Substitutions in a minibinder directed at a DUF4402 protein

The target was the DUF4402 domain-containing protein of Thiothrix lacustris.

Target sequence: MRQPHLMLGLLTTIASAPLLADHTQAVKITIPKVAIVDIQPKTSLTFAEGGNGTVSGSHLVSITSNDPQTKLQITPTGISLTVTSSSLDCPHDSSTSTITCTVGVNITKDSTLAFNATRTTDAPPNIAYTLTQ

Starting binder sequence: GETYDFYIPLDDEDDEFENEEFDKLLKKIAENKIEVEYIYIEVEKGKNAKKVAKKAAKIVKKKLKKVGLKGVKLRVQIQ

The predicted pose of the binder on its target:
């Protein structure tokens, strides 16, 4: 009446065949953290004569990173900055403080970062780019 | 700080890794004069572990020389 639940011992020993071949070996090679950013062009922001108008522009941002936590920080000085377009994951709200974009691991990535800038003070206008990890 | 891992298959019939992203990273490090003291090489325990580790170190040294990186020490671990 009681059938022993004897599962036929399917001991499927799936030997990993790739590990038995002399032609393929797995090697883990670790390089310490690297973060490199290059920005072009390096020209200064110019505002309309006699006014506090908005300037539109773009930078070519070239990023090399081997860290998944790498972020691009964009720090405006003397301006309110809005990132209007980028292939990076950036917030698009206007800001007078640091804007943080997600980068992650990118061995070489060129991204055009388009922006609007509006002068907020008499301080010389600037945009600084920094990678953090 | 965090360290990033690359998996580079090694074939005994081939004396070079073919990993475009690894080679691009080394080239970028060299072009930007970034100082790298150590590169870590980890090989799983096994019959051929020492042979594989020596081949991997040789290949990495060749790639470092090709891009002009000097002073890099290789840390080899068999686990």
């Amino acid at each position: 009446m009681r059938q022993p639940h004897l599962m036929l011992g399917l001991l499927t020993t799936i030997a990993s065949a790739p590990l038995l071949a002399d032609h393929t070996q797995a090697v883990k090679i670790t390089i310490p953290k690297v973060a490199i950013v290059d920005i072009q062009p390096k020209t200064s922001l110019t505002f309309a004569e006699g006014g506090n108008g908005t300037v539109s522009g773009s930078h070519l941002v070239s990023i090399t990173s081997n860290d998944p936590q790498t972020k691009l920080q964009i720090t405006p000085t003397g301006i309110s900055l809005t990132v209007t377009s980028s292939s990076l994951d950036c917030p698009h709200d206007s800001s007078t403080s640091t804007i943080t974009c997600t980068v992650g691991v990118n061995i070489t990535k060129d991204s055009t970062l388009a922006f609007n800038a509006t002068r907020t003070t008499d301080a010389p206008p600037n945009i600084a780019y920094t990678l953090t990890q | 700080g965090e360290t990033y891992d690359f998996y580079i298959p090694l074939d005994d019939e081939d004396d070079e890794f073919e990993n475009e992203e690894f080679d691009k990273l080394l080239k970028k490090i060299a072009e930007n004069k970034i100082e790298v003291e150590y590169i870590y090489i980890e090989v799983e325990k096994g019959k051929n572990a020492k042979k594989v580790a020596k081949k991997a170190a040789k290949i990495v040294k060749k790639k470092l020389k090709k891009v002009g990186l000097k002073g890099v020490k290789l840390r080899v671990q068999i686990q």

All structures and binding outcomes described here were predicted, and none was measured.

The first design carried F17L, at a binder loop residue resting on target Ile29. Predicted binding was unchanged, so the starting sequence remained the baseline. Leucine reached target Val27 and Ile29, suggesting that a smaller hydrophobic side chain sufficed.

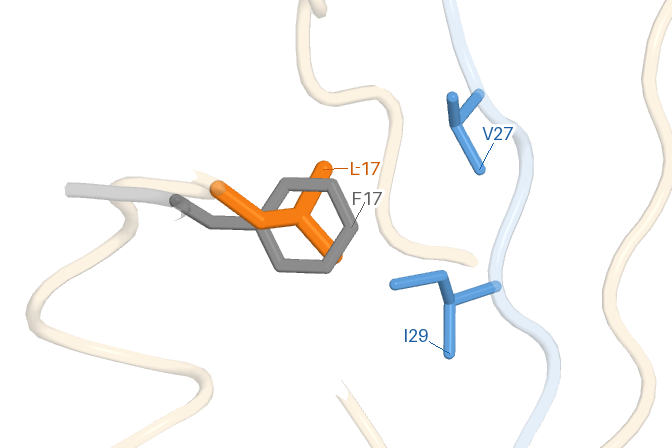
F17L beside target Val27 and Ile29, with the old side chain gray, the new one orange and target residues blue. In every panel, a dashed line is a polar contact in that particular model; only those that persist from model to model count as bonds in the text.

Y40F/A56F altered a strand residue whose backbone bonded to target Thr30 and a second-helix residue touching target Val27. The design was inferior by the score and could not be placed reliably. Crowding at binder position 56 was plausible, although the lost tyrosine hydroxyl may also have mattered.

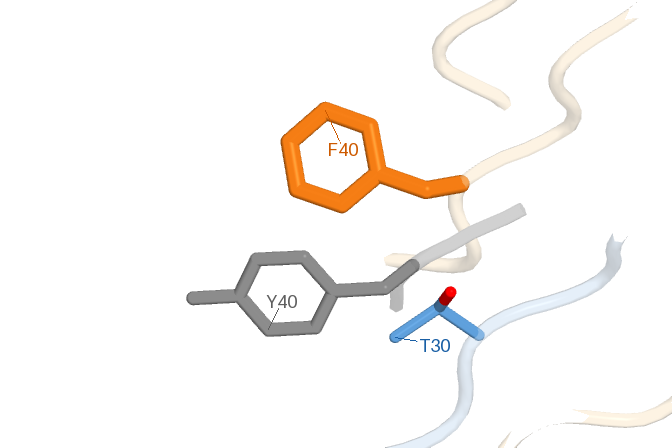
Y40F beside target Thr30.

In F6E/D12N, the first-strand phenylalanine had grazed target Val27 and Ile29, and the loop aspartate had lacked a steady partner. The pair left predicted binding about the same. Binder Glu6 formed a backbone hydrogen bond with target Val27 and lay against target Ile29, perhaps offsetting a lost contact between binder Lys24 and target Ile107.

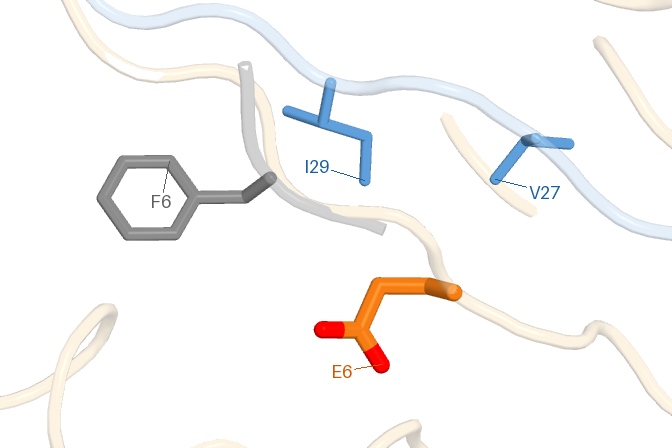
F6E beside target Val27 and Ile29.

I39R replaced a second-strand isoleucine packed against target Ile31. Predicted binding was reduced, and no dependable complex emerged. A long, charged side chain probably suited this hydrophobic contact poorly.

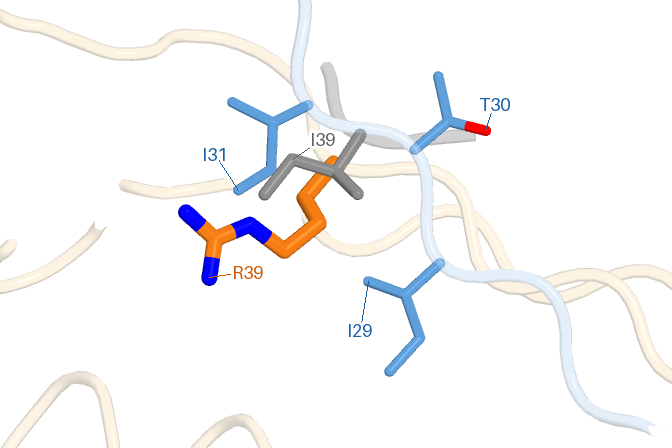
I39R with target Ile29, Thr30 and Ile31.

D11N/E13D/F17I changed two acidic loop residues without lasting target contacts and the phenylalanine on target Ile29. The combination was expected to hurt. Its placement was uncertain, leaving the cause unresolved.

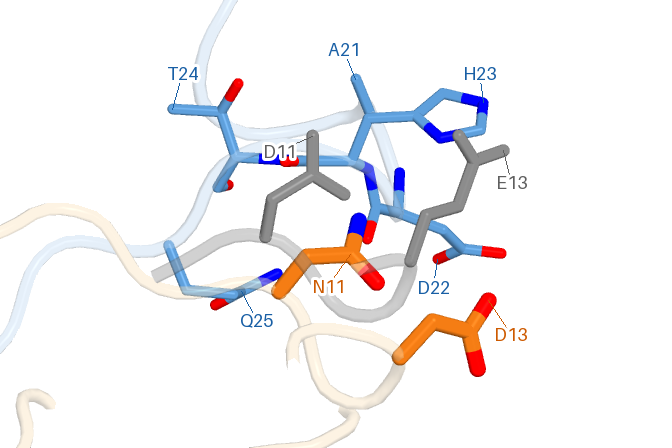
D11N/E13D overlaid on the earlier pose, near target Ala21 through Gln25.

Before E2V/T3V/V60N, binder Glu2 had no regular partner, while Thr3 and Val60 brushed target Thr30 and Ile29, respectively. This design was inferior by the score, with no trustworthy binding geometry. Asparagine may have destabilized the second helix, but its effect was not isolated.

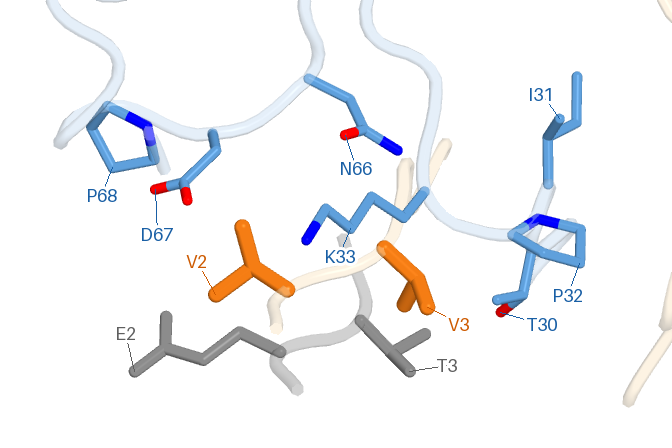
E2V/T3V near target Thr30 through Lys33 and Asn66 through Pro68.

E2Y changed only the unengaged loop glutamate. Predicted binding improved, and the design became the baseline. Binder Tyr2 made a backbone hydrogen bond with target Ile31 and packed against target Asn66 and Val105, so its ring probably helped settle the binder's N-terminus.

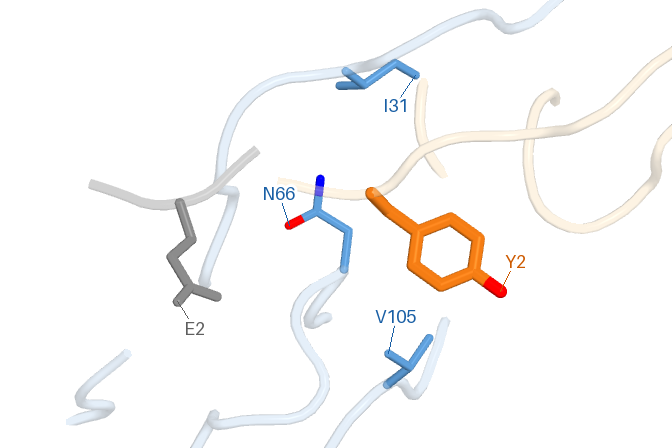
E2Y with target Ile31, Asn66 and Val105.

T3V/E21N replaced a loop threonine that touched target Lys28 and hydrogen-bonded to target Thr30, along with a first-helix glutamate on target Ile107. The result was superior by the score, and both substitutions were retained. Valine rested on target Thr30, while asparagine kept the Ile107 contact. Removing a charge beside that hydrophobic residue may have contributed.

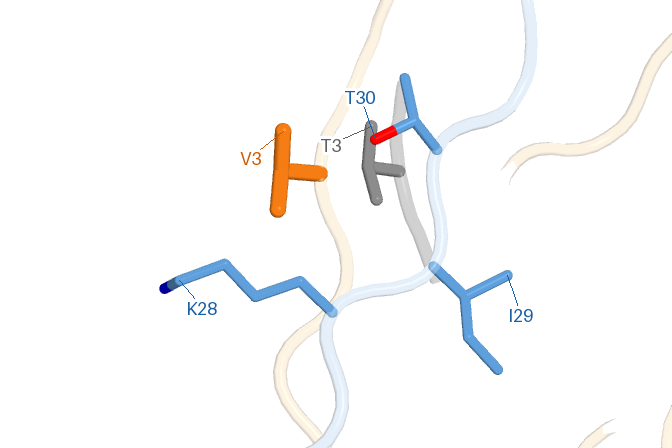
T3V beside target Lys28, Ile29 and Thr30.

D11Y/L25F involved a free loop aspartate and a first-helix leucine nestled among target Ile31, Val34, Asn66 and Ile107. Predicted binding was greatly reduced, and the binder had no reliable placement. Phenylalanine may have been too bulky for that site, though the tyrosine could not be excluded as a cause.

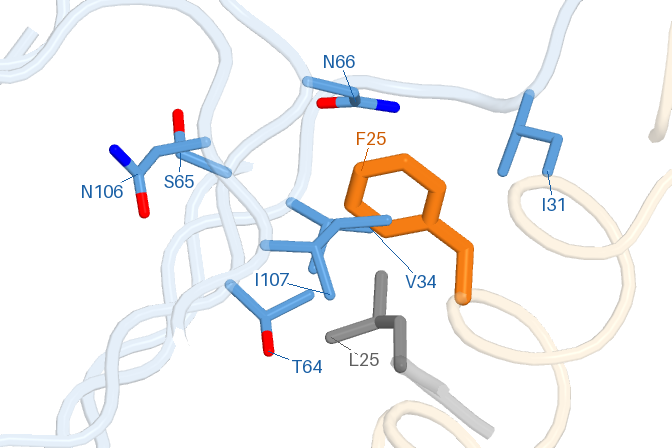
L25F among target Ile31, Val34, Asn66 and Ile107.

V3I/F6I altered the valine on target Thr30 and the phenylalanine skimming target Val27 and Ile29. Together they were expected to hurt. Binder Ile3 added a contact with target Lys28, and Ile6 gained a backbone bond to target Val27 and packing on target Ile29. These gains did not explain the decline.

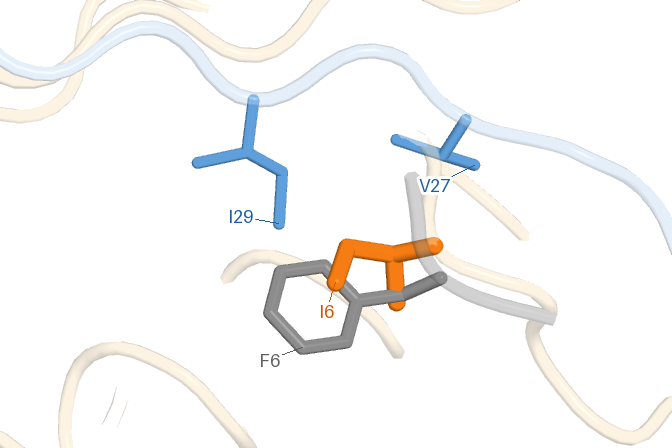
F6I beside target Val27 and Ile29.

Y2E/D5A/D11S changed three binder loop residues: Tyr2, by then only grazing target Asn66; Asp5, salt-bridged to target Lys28; and the unengaged Asp11. Predicted binding improved, and all three substitutions entered the baseline. Alanine packed against target Lys28, while glutamate brushed target Lys28 and Pro68, and serine brushed target His23 and Thr24. Binder Glu42 took over the salt bridge, and binder Val3 gained a contact with target Asn66 as Leu25 lost one. Removing the aspartate may have freed the lysine for a better partner, although no substitution was tested alone.

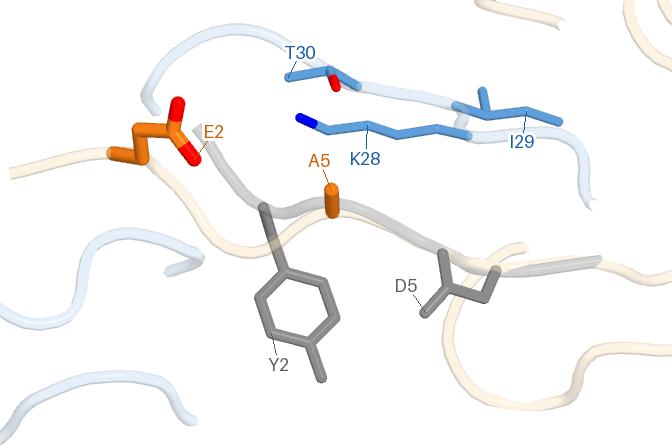
Y2E/D5A with target Lys28, Ile29 and Thr30.

V3D/P9L replaced the valine now on target Lys33 and Asn66 and a first-strand proline lightly touching target Thr24 and Gln25. The design was far inferior by the score. Aspartate met target Thr30 and Pro32 and bonded to the Lys33 backbone, while leucine reached target Ala26. Binder Tyr4 left target Val105 and switched its backbone bond from target Asn66 to Ile31, suggesting an unfavorable shift of the N-terminal loop.

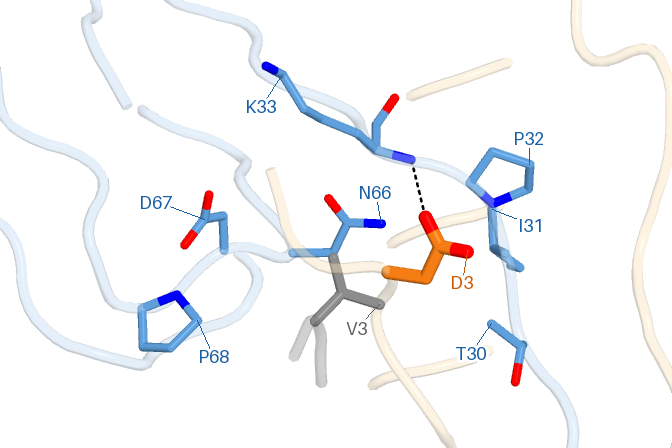
V3D with target Thr30, Pro32, Lys33 and Asn66.

I8L altered a first-strand residue that bonded to the target Val27 backbone and packed against target Ile29. Predicted binding fell sharply. Leucine kept the bond but lost the packing, and the N-terminal loop picked up new contacts. Isoleucine's β-branched shape, which favors strands, probably fitted better.

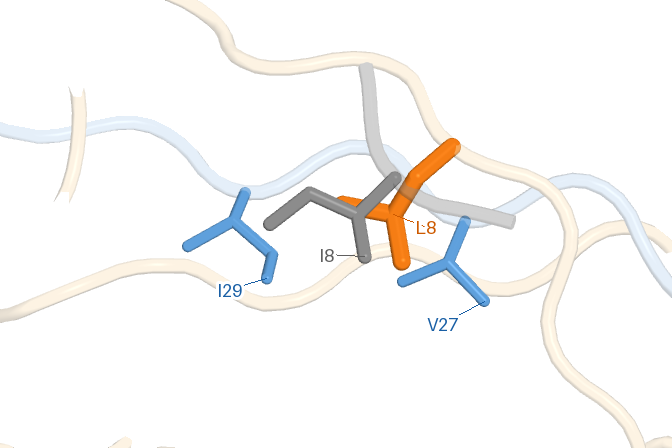
I8L beside target Val27 and Ile29.

Y7E replaced a first-strand tyrosine lying against target Lys28. It was expected to hurt. Glutamate only skimmed target Val27 and Lys28, and binder Glu42 lost its salt bridge. The ring may have positioned the lysine in a way that another negative charge could not.

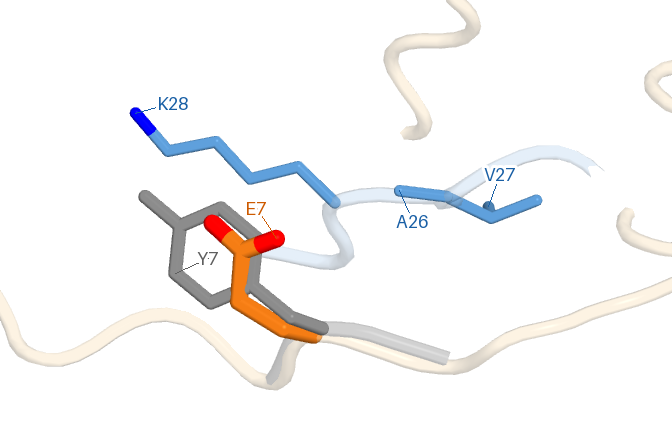
Y7E with target Ala26, Val27 and Lys28.

E13N/K24R/N48D changed a free loop glutamate, a first-helix lysine on target Ile107 and a loop asparagine grazing target Gln25. By the score, this design was markedly inferior. Binder Asn13 stayed unengaged, Arg24 only brushed target Ile107 and Thr108, and Asp48 skimmed target His23 and Gln25. Binder Lys28 also lost target Thr108, so looser helix packing was a possible cause.

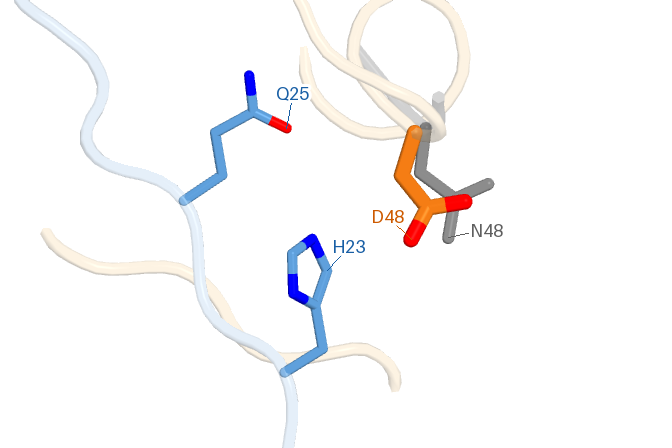
N48D near target His23 and Gln25.

V3T/A5D/N21E restored starting residues in place of the valine on target Lys33 and Asn66, the alanine on target Lys28 and the asparagine on target Ile107. Predicted binding was much reduced. Threonine moved to target Thr30 and Pro32, aspartate bonded to target Lys28 and Thr30, and glutamate had no steady partner. Binder Tyr4 again traded target Asn66 for Ile31, and binder Leu25 lost target Ile107. These shifts apparently outweighed the restored salt bridge.

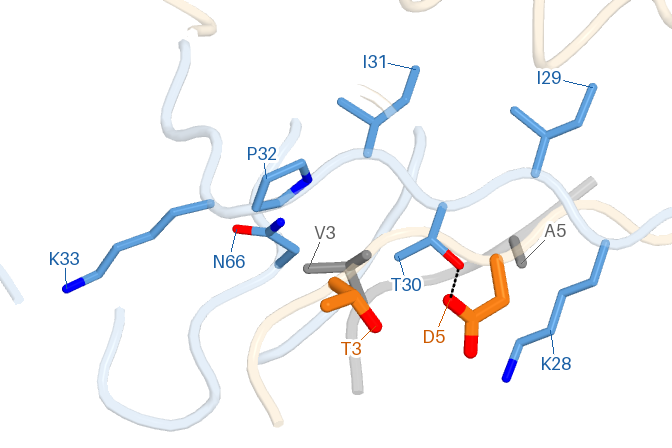
V3T/A5D near target Lys28 through Lys33 and Asn66.

E42D shortened the second-strand residue that held target Lys28 through a backbone bond, packing and a salt bridge. The design was inferior by the score. Of those contacts only the backbone bond survived, suggesting that aspartate had the charge but lacked the reach.

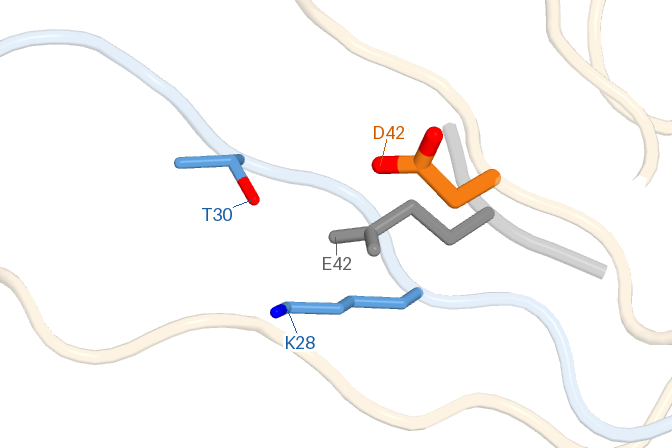
E42D beside target Lys28 and Thr30.

F6L/I29V changed the phenylalanine, now backbone-bonded to target Ile29 and resting on target Ile107, and a first-helix isoleucine on target Val34. The pair was expected to hurt considerably. Valine kept its contact, but leucine retained only the backbone bond. Binder Ile39 and Ile41 also lost target Ile31 and Ile29, respectively, so the smaller side chains may have loosened a shared hydrophobic core.

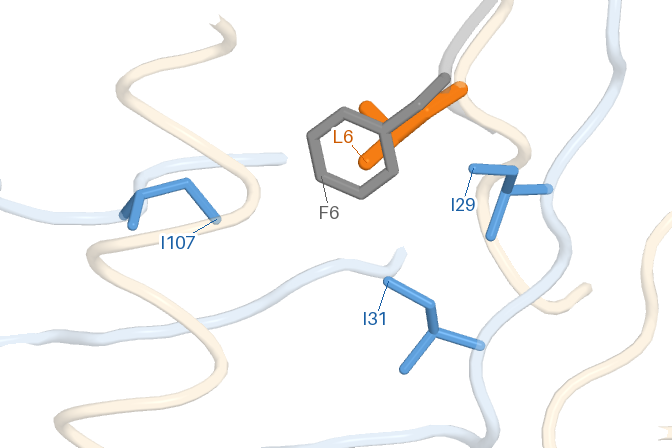
F6L with target Ile29, Ile31 and Ile107.

Y7F/E42Q/V43Q altered two partners of target Lys28 and a second-strand valine on target Val27. A large reduction in predicted binding followed. Binder Phe7 and Gln42 still touched the lysine, but the salt bridge was gone, and Gln43 left target Val27 to hydrogen-bond with target Gln25. Either loss could have contributed.

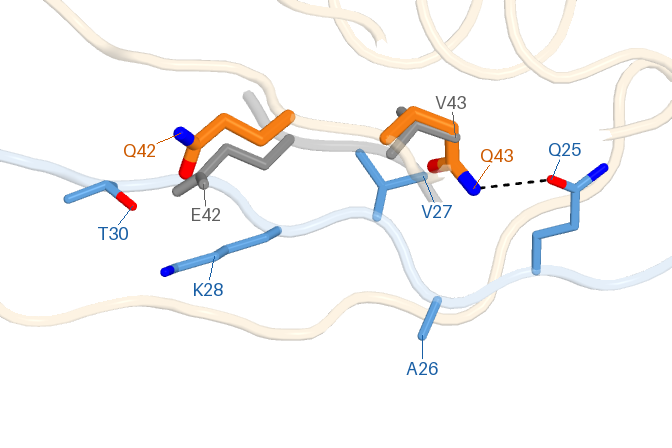
E42Q/V43Q with target Gln25, Val27 and Lys28.

The best design overall was the baseline established by Y2E/D5A/D11S. Far superior to the start by the score and confidently modelled, it carried the net substitutions T3V/D5A/D11S/E21N.

Final binder sequence: GEVYAFYIPLSDEDDEFENENFDKLLKKIAENKIEVEYIYIEVEKGKNAKKVAKKAAKIVKKKLKKVGLKGVKLRVQIQ

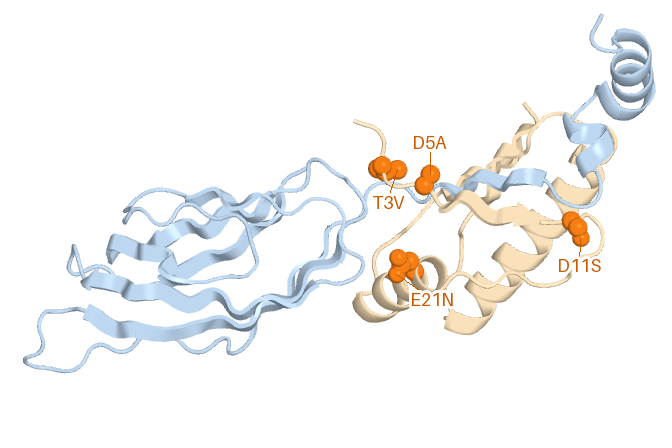
The final complex, with the target pale blue, the binder pale orange and side chains differing from the start as orange spheres.

The predictions favored a binder that paired two strands with the target segment from Gln25 to Thr30, through the backbones of binder Phe6, Ile8, Leu10, Tyr40 and Glu42. Target Val27, Ile29 and Ile31 called for hydrophobic cover, notably from binder Ile8, Phe22, Ile39, Ile41 and Val43, with either phenylalanine or leucine at position 17. Binder Phe6, Lys24 and Leu25 covered target Ile107, and binder Leu25 and Ile29 covered target Val34. Target Lys28 was best served by an aromatic ring at binder position 7 and a full-length glutamate at 42, alongside alanine at 5. In the favored N-terminal arrangement, binder Val3 and Tyr4 lay against target Asn66.

The predictions disfavored arginine at binder position 39, glutamate at 7, and even conservative changes of shape at 8 or length at 42. Less certainly, because the substitutions came in groups, they argued against polar residues at 3 and 43, added bulk at 25 and 56, and shrinking 6 and 29 together.